User: How does a binder grip a helical surface where nonpolar side chains sit among charges of both signs? The target is a stress-response A/B barrel domain-containing protein from Actinomycetota, and the binder is a nanobody.

Target sequence: MLNHVVLMKFSDPGDAPVARDLLEGLKDRIGQIRELTVGLDTTGSALSYDLCLVTVHESADDLRGYQDHPAHLEVAGWIRPRLAARAVVDHES

Starting nanobody: QVQLVESGGGLVQAGGSLRLSCAASGRTKGIYVHGWFRRAPGKEREFVATILLLSGSTFYTDSVKGRFTISRDHAKNTVSLQMNSLRPEDTAVYYCAAQARDYDSSGGSWKLYWGQGTRVTVSA

In silico complex, binder last:
């Protein structure tokens, strides 16, 4: 299983709960997602991001299919201009 | 490779209404997000409204909620902003914007496209 882990920091932190709701909506719209979890940061330290997304995929091909899916492109199109920072780790489990 | 043309701006009295339209042309298949921004005299451009084109979800800045409605006409490739109960503080140049995936650039990057703007003046 391939784990796609994304940390997001928003220019306006109030956009993070909106992004969570949009991202959570993808689970039922995109068949290449095995698992999807979204967490909002609760500590707010100097090193904290605002949101953590984890998606689980059966393969790298499924991750690519998820990322290119029209529903993902729509949500990404809303999120990306609102980000101050983004970090990604892809790892197998 | 996307062109956006706004129309519908003008002069209106406070309490009145206007409907802005934004026509998109060129490689519009890559557009998933449309929006309206505005720039009041002496101020920076600010977000007004956004529509997600697949889901139909809409988002508004707080000062226009309940007064402005963003909508899309699929057949005409247009996005509209219905502005009701207009106030003098709504006076601005209104810009249509679109967020698209640009597969012609290296890496398939995201690109933000802007119209030239349409002026809305709300008199007391």

Advisor: It has to cover the nonpolar patches while leaving polar groups either a partner or access to water. None of these binders has been made or assayed; structures and binding effects alike are predictions. Numbering runs sequentially along each chain, without an antibody scheme.

At the start, the binder's CDR1 rests Y32 on target P70, L73 and E74, and V33 on G77. In CDR2, L52 touches target E74 and W78, residues 53 to 55 make backbone hydrogen bonds to E74, and F59 covers target V18, L22 and W78. In CDR3, Q99 and W110 lie along the target stretch from L73 to P81. Each variant is compared with the parent, meaning the best design so far.

User: Which way does affinity move with S55→Y?

Advisor: Sharply downward, by prediction. In the parent, S55 of CDR2 makes a backbone hydrogen bond to target E74. The variant has no reliable docked arrangement, so its contacts are unknown, but a rigid ring may fit poorly where the loop meets the glutamate.

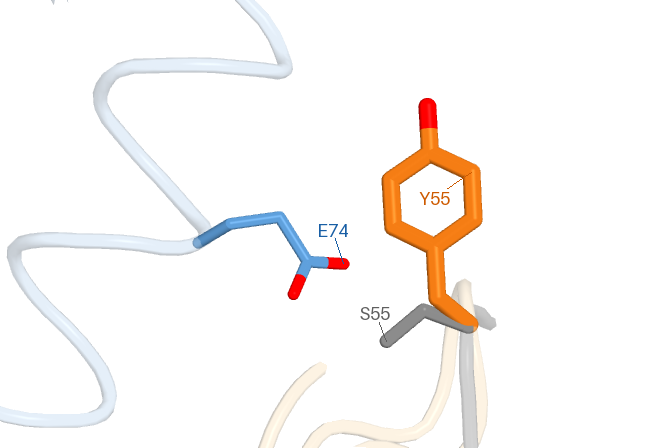
S55→Y near target E74, with the parent overlaid on the variant's pose; close-ups show the old side chain gray, the new one orange and target residues blue. Only one of the repeated predictions is pictured each time, with dashes for its possible hydrogen bonds; some don't hold up in repeat predictions, and the text doesn't count them.

User: Describe how the R101→Y variant binds compared with the parent.

Advisor: It is predicted to bind more tightly. R101 in CDR3 only grazes target D68 and L73, whereas tyrosine settles against L73, and the binder's Y103 now contacts that leucine too. An aromatic ring probably covers this nonpolar spot better than a flexible, charged chain. This variant becomes the parent.

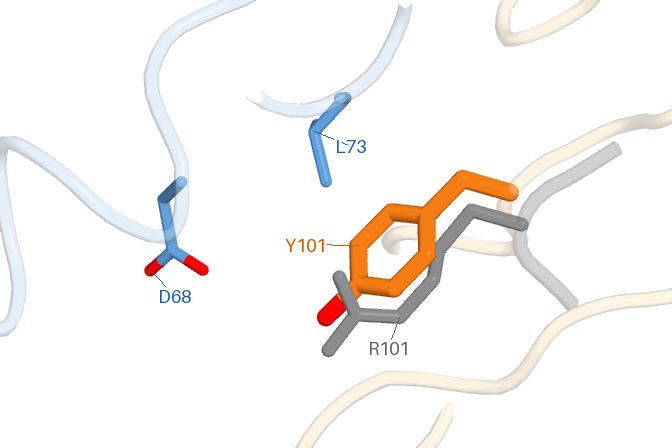
R101→Y with target D68 and L73.

User: Would T50→W bind better or worse than the parent?

Advisor: Worse, in the model. T50 in CDR2 hardly reaches target W78 and R82. Tryptophan does lie against W78, and binder V33 gains contact with target E74, so the contacts don't explain the decline. The large ring may crowd its neighbours.

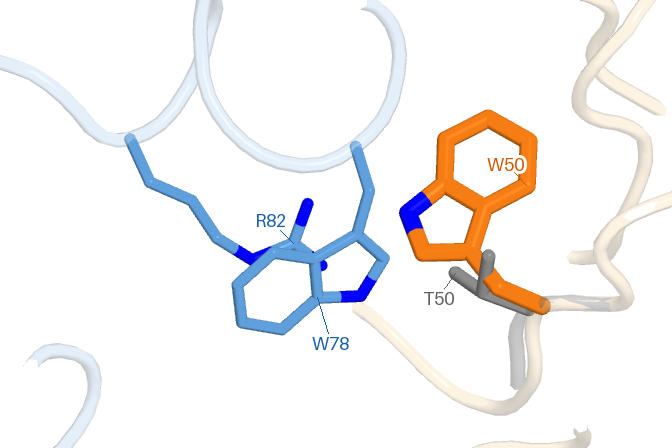
T50→W with target W78 and R82.

User: Does S55→R improve binding?

Advisor: No, predicted binding declines steeply. In this parent, binder S55 holds target E74 through both backbone and side-chain hydrogen bonds. Arginine lacks the small hydroxyl, a plausible cost, though the model finds no dependable placement from which to read new contacts.

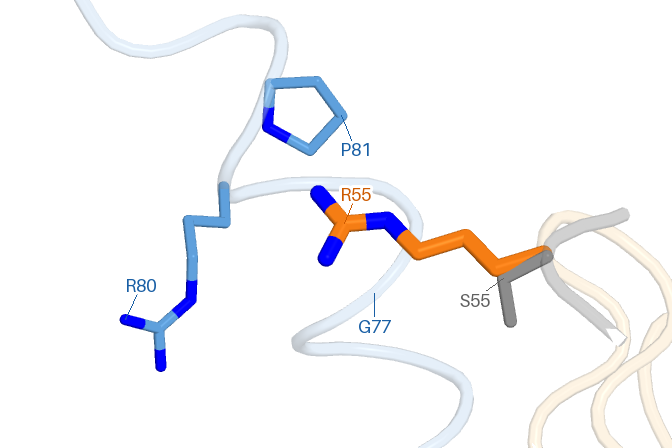
S55→R with target G77, R80 and P81, the parent superimposed on the variant's pose.

User: Does the L54→K variant bind more tightly than the parent?

Advisor: No; computed binding is far weaker. L54 in CDR2 leans on target P70 and E74 and makes a backbone hydrogen bond to E74. With lysine, the binding geometry becomes uncertain. A positive charge near a glutamate looks attractive, but leucine's branched, nonpolar shape seems to matter more.

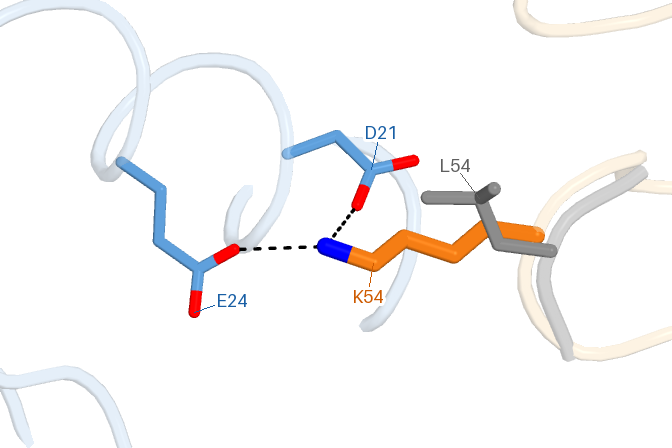
L54→K with target D21 and E24, the parent overlaid on the variant's pose.

User: In which direction does S55→D move affinity?

Advisor: Far downward, according to the prediction. Serine's hydrogen bonding to target E74 gives way to a complex the model cannot place with confidence. Aspartate is small, so the likelier trouble is repulsion between its carboxylate and that of E74.

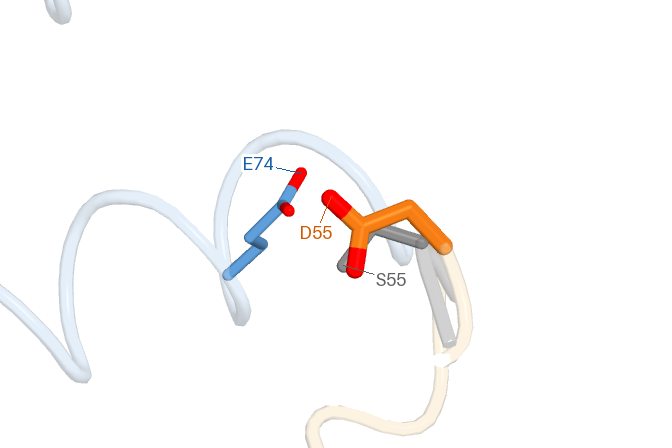
S55→D with target E74, the parent superimposed on the variant's pose.

User: How does the L112→D variant compare with the parent?

Advisor: It is predicted to bind much more tightly. L112 in CDR3 has no lasting contact with the target, while aspartate forms a salt bridge with target R80. Elsewhere, binder L54 gains contact with target A71, binder L53 loses its backbone hydrogen bond to E74, and binder Y103 leaves L73. The new charge pair apparently outweighs those losses. The parent now carries R101→Y + L112→D.

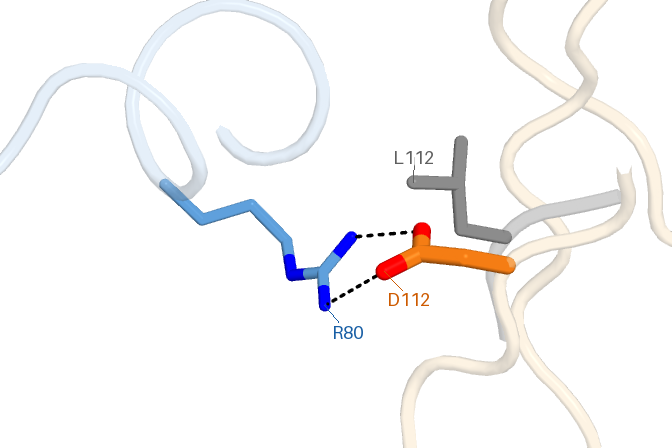
L112→D with target R80.

User: Is L52→A better or worse for binding?

Advisor: Far worse, as modelled. L52 in CDR2 sits against target E74 and W78, and the alanine variant yields no trustworthy bound structure. A lone methyl group probably cannot fill the space that leucine occupies beside the target's tryptophan.

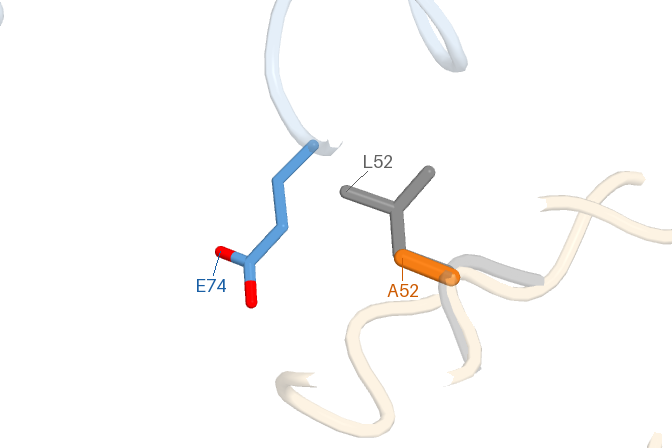
L52→A with target E74, the parent overlaid on the variant's pose.

User: On the present parent, does S55→R improve binding?

Advisor: No, predicted binding is on a par. Arginine gives up serine's side-chain hydrogen bond to target E74 but keeps the backbone one. It also hydrogen-bonds to the backbone of target L22 and lies against L22 and R29, although R29 brings a like charge close. Binder L52 gains contact with L22, binder L53 regains its bond to E74, and binder L54 loses A71.

These gains and costs may cancel. The same replacement does far worse without binder D112, which suggests that the salt bridge steadies the complex enough to accommodate arginine. The parent keeps serine.

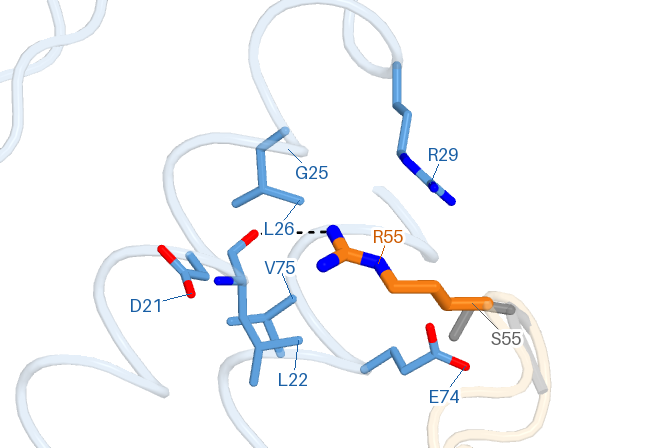
S55→R with target residues including L22, R29 and E74.

User: Does the Y101→R variant bind more tightly?

Advisor: No; binding is expected to be weaker. Restored to CDR3, arginine contacts target L73 as tyrosine does, so the contacts alone don't separate them. Still, tyrosine is preferred both with and without binder D112, consistent with a ring being the better cover for leucine.

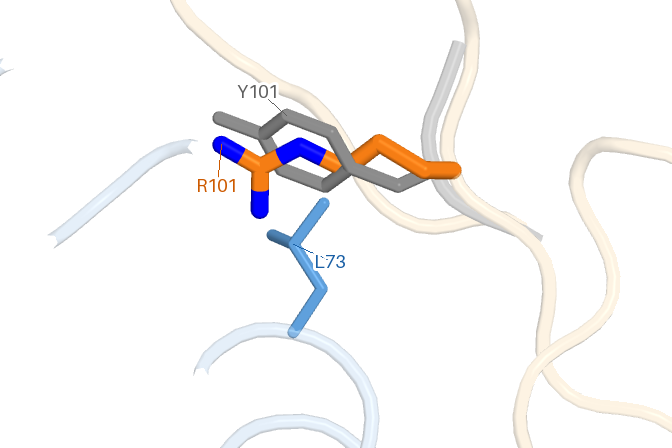
Y101→R with target L73.

User: Where does affinity go with Q99→W?

Advisor: Downward, in the prediction. In this parent, Q99 of CDR3 hydrogen-bonds to the backbone of target G77. Tryptophan loses that bond and merely brushes target R80 and P81. Glycine leaves its backbone accessible, which likely suits a slim amide better than a bulky ring.

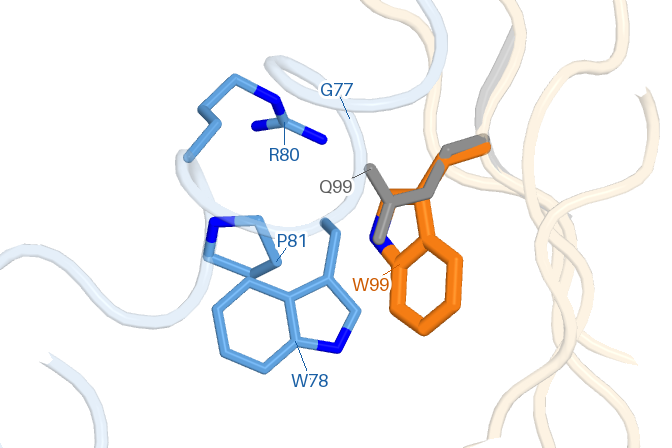
Q99→W with target G77, W78, R80 and P81.

User: Describe the binding of Y32→F relative to the parent.

Advisor: It is modelled to bind about as the parent does. Either ring in CDR1 rests on target P70, L73 and E74, so the hydroxyl appears dispensable. Binder Y103 picks up a hydrogen bond to the backbone of target D68 and contact with L73, without a clear net benefit. The parent retains tyrosine.

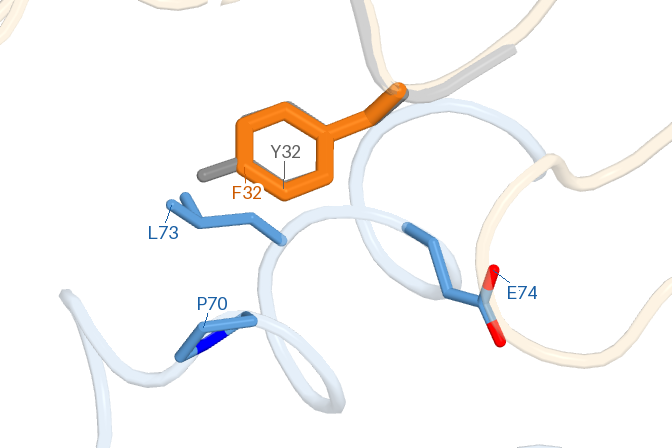
Y32→F with target P70, L73 and E74.

User: Would W110→Y bind better or worse?

Advisor: Much worse, by prediction. W110 in CDR3 spans target L73, A76, G77 and R80. Tyrosine hydrogen-bonds to the L73 backbone but covers only G77 and R80. Binder L53 regains its bond to target E74, while binder L54 loses A71. The small alanine and glycine probably leave a hollow on the helix that tryptophan fills, and extra hydrogen bonds seem a poor substitute.

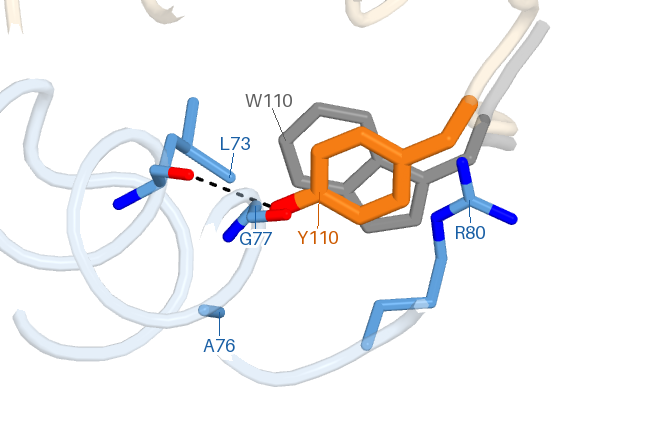
W110→Y with target L73, A76, G77 and R80.

User: Is binding improved with Y32→E?

Advisor: No, computed binding falls a long way. Glutamate still touches target L73 and E74 but loses tyrosine's contact with P70, and binder L53's recovered bond to E74 doesn't compensate. Since phenylalanine is tolerated, the likely causes are the missing ring and a negative charge beside E74.

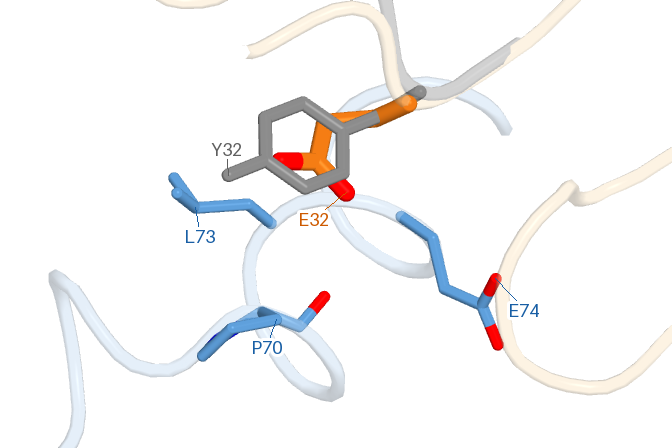
Y32→E with target P70, L73 and E74.

User: Does the Y103→H variant hold the target more tightly?

Advisor: No, predicted binding is essentially unchanged. Y103 in CDR3 hydrogen-bonds to target D68, whereas histidine only skims D68 and L73. That bond seems to contribute little. The replacement is not carried forward.

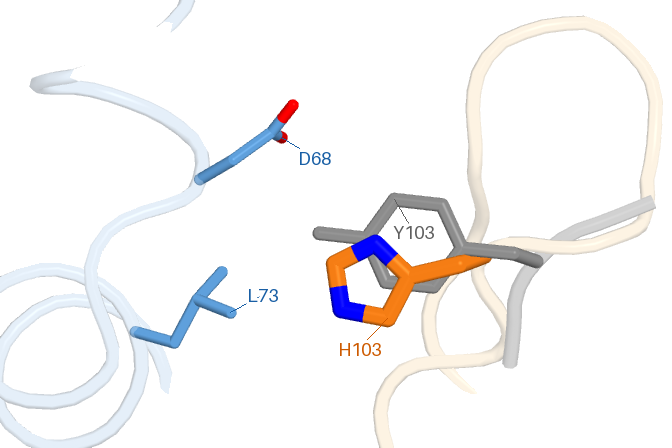
Y103→H with target D68 and L73.

User: Which way does affinity move with S55→D on the present parent?

Advisor: Steeply downward, the model predicts. Serine bonds to target E74 through backbone and side chain, while the aspartate variant again has no convincing docked structure. Binder D112 makes arginine tolerable here but not aspartate, which fits repulsion from E74.

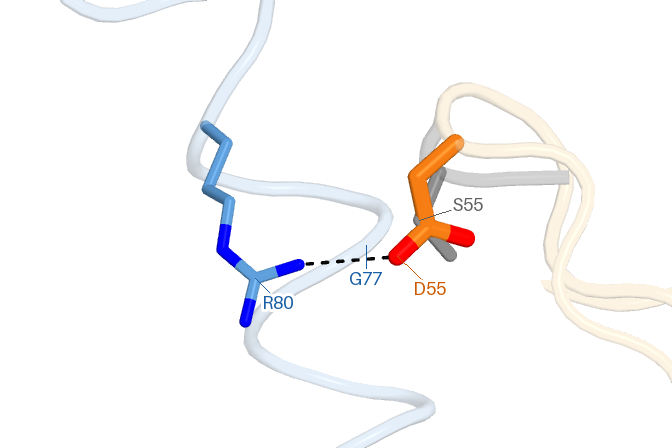
S55→D with target G77 and R80, the parent superimposed on the variant's pose.

User: Which design ranks best overall?

Advisor: The one carrying R101→Y + L112→D. It is predicted to bind far better than the start, and its interface is modelled with confidence.

Its sequence: QVQLVESGGGLVQAGGSLRLSCAASGRTKGIYVHGWFRRAPGKEREFVATILLLSGSTFYTDSVKGRFTISRDHAKNTVSLQMNSLRPEDTAVYYCAAQAYDYDSSGGSWKDYWGQGTRVTVSA

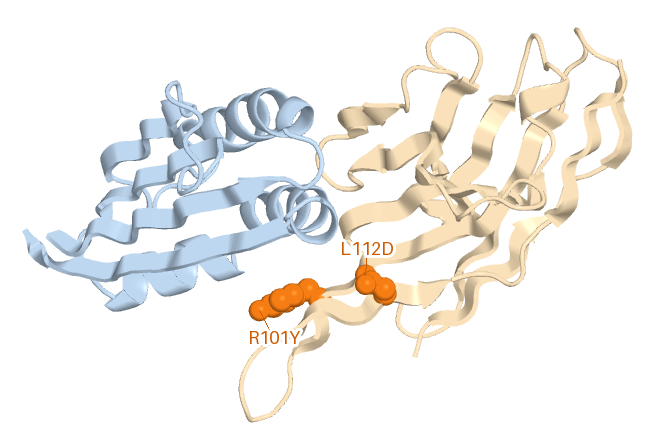
The whole complex, with the target pale blue, the binder pale orange and the side chains of R101→Y + L112→D as orange spheres.

User: What does this target want from a binder?

Advisor: The predictions favor nonpolar cover along the helix from target P70 to W78, with well-placed partners for target E74 and R80. In the binder's CDR3, that means aspartate at 112 facing R80, tryptophan at 110 over A76 and G77, tyrosine at 101 on L73, and glutamine at 99 reaching the G77 backbone. Position 103 accepts tyrosine or histidine.

In CDR1, they favor an aromatic ring at 32, with or without a hydroxyl. In CDR2, they favor leucines at 52 and 54 and serine at 55, gathered around target E74; arginine at 55 matches serine only alongside binder D112. Binder V33 and F59 also make contacts, but no variant probes them.

The predictions argue against acidic side chains at binder positions 32 and 55, lysine at 54, bulky rings at 50, 55 and 99, and trimming the side chains at 52 and 110.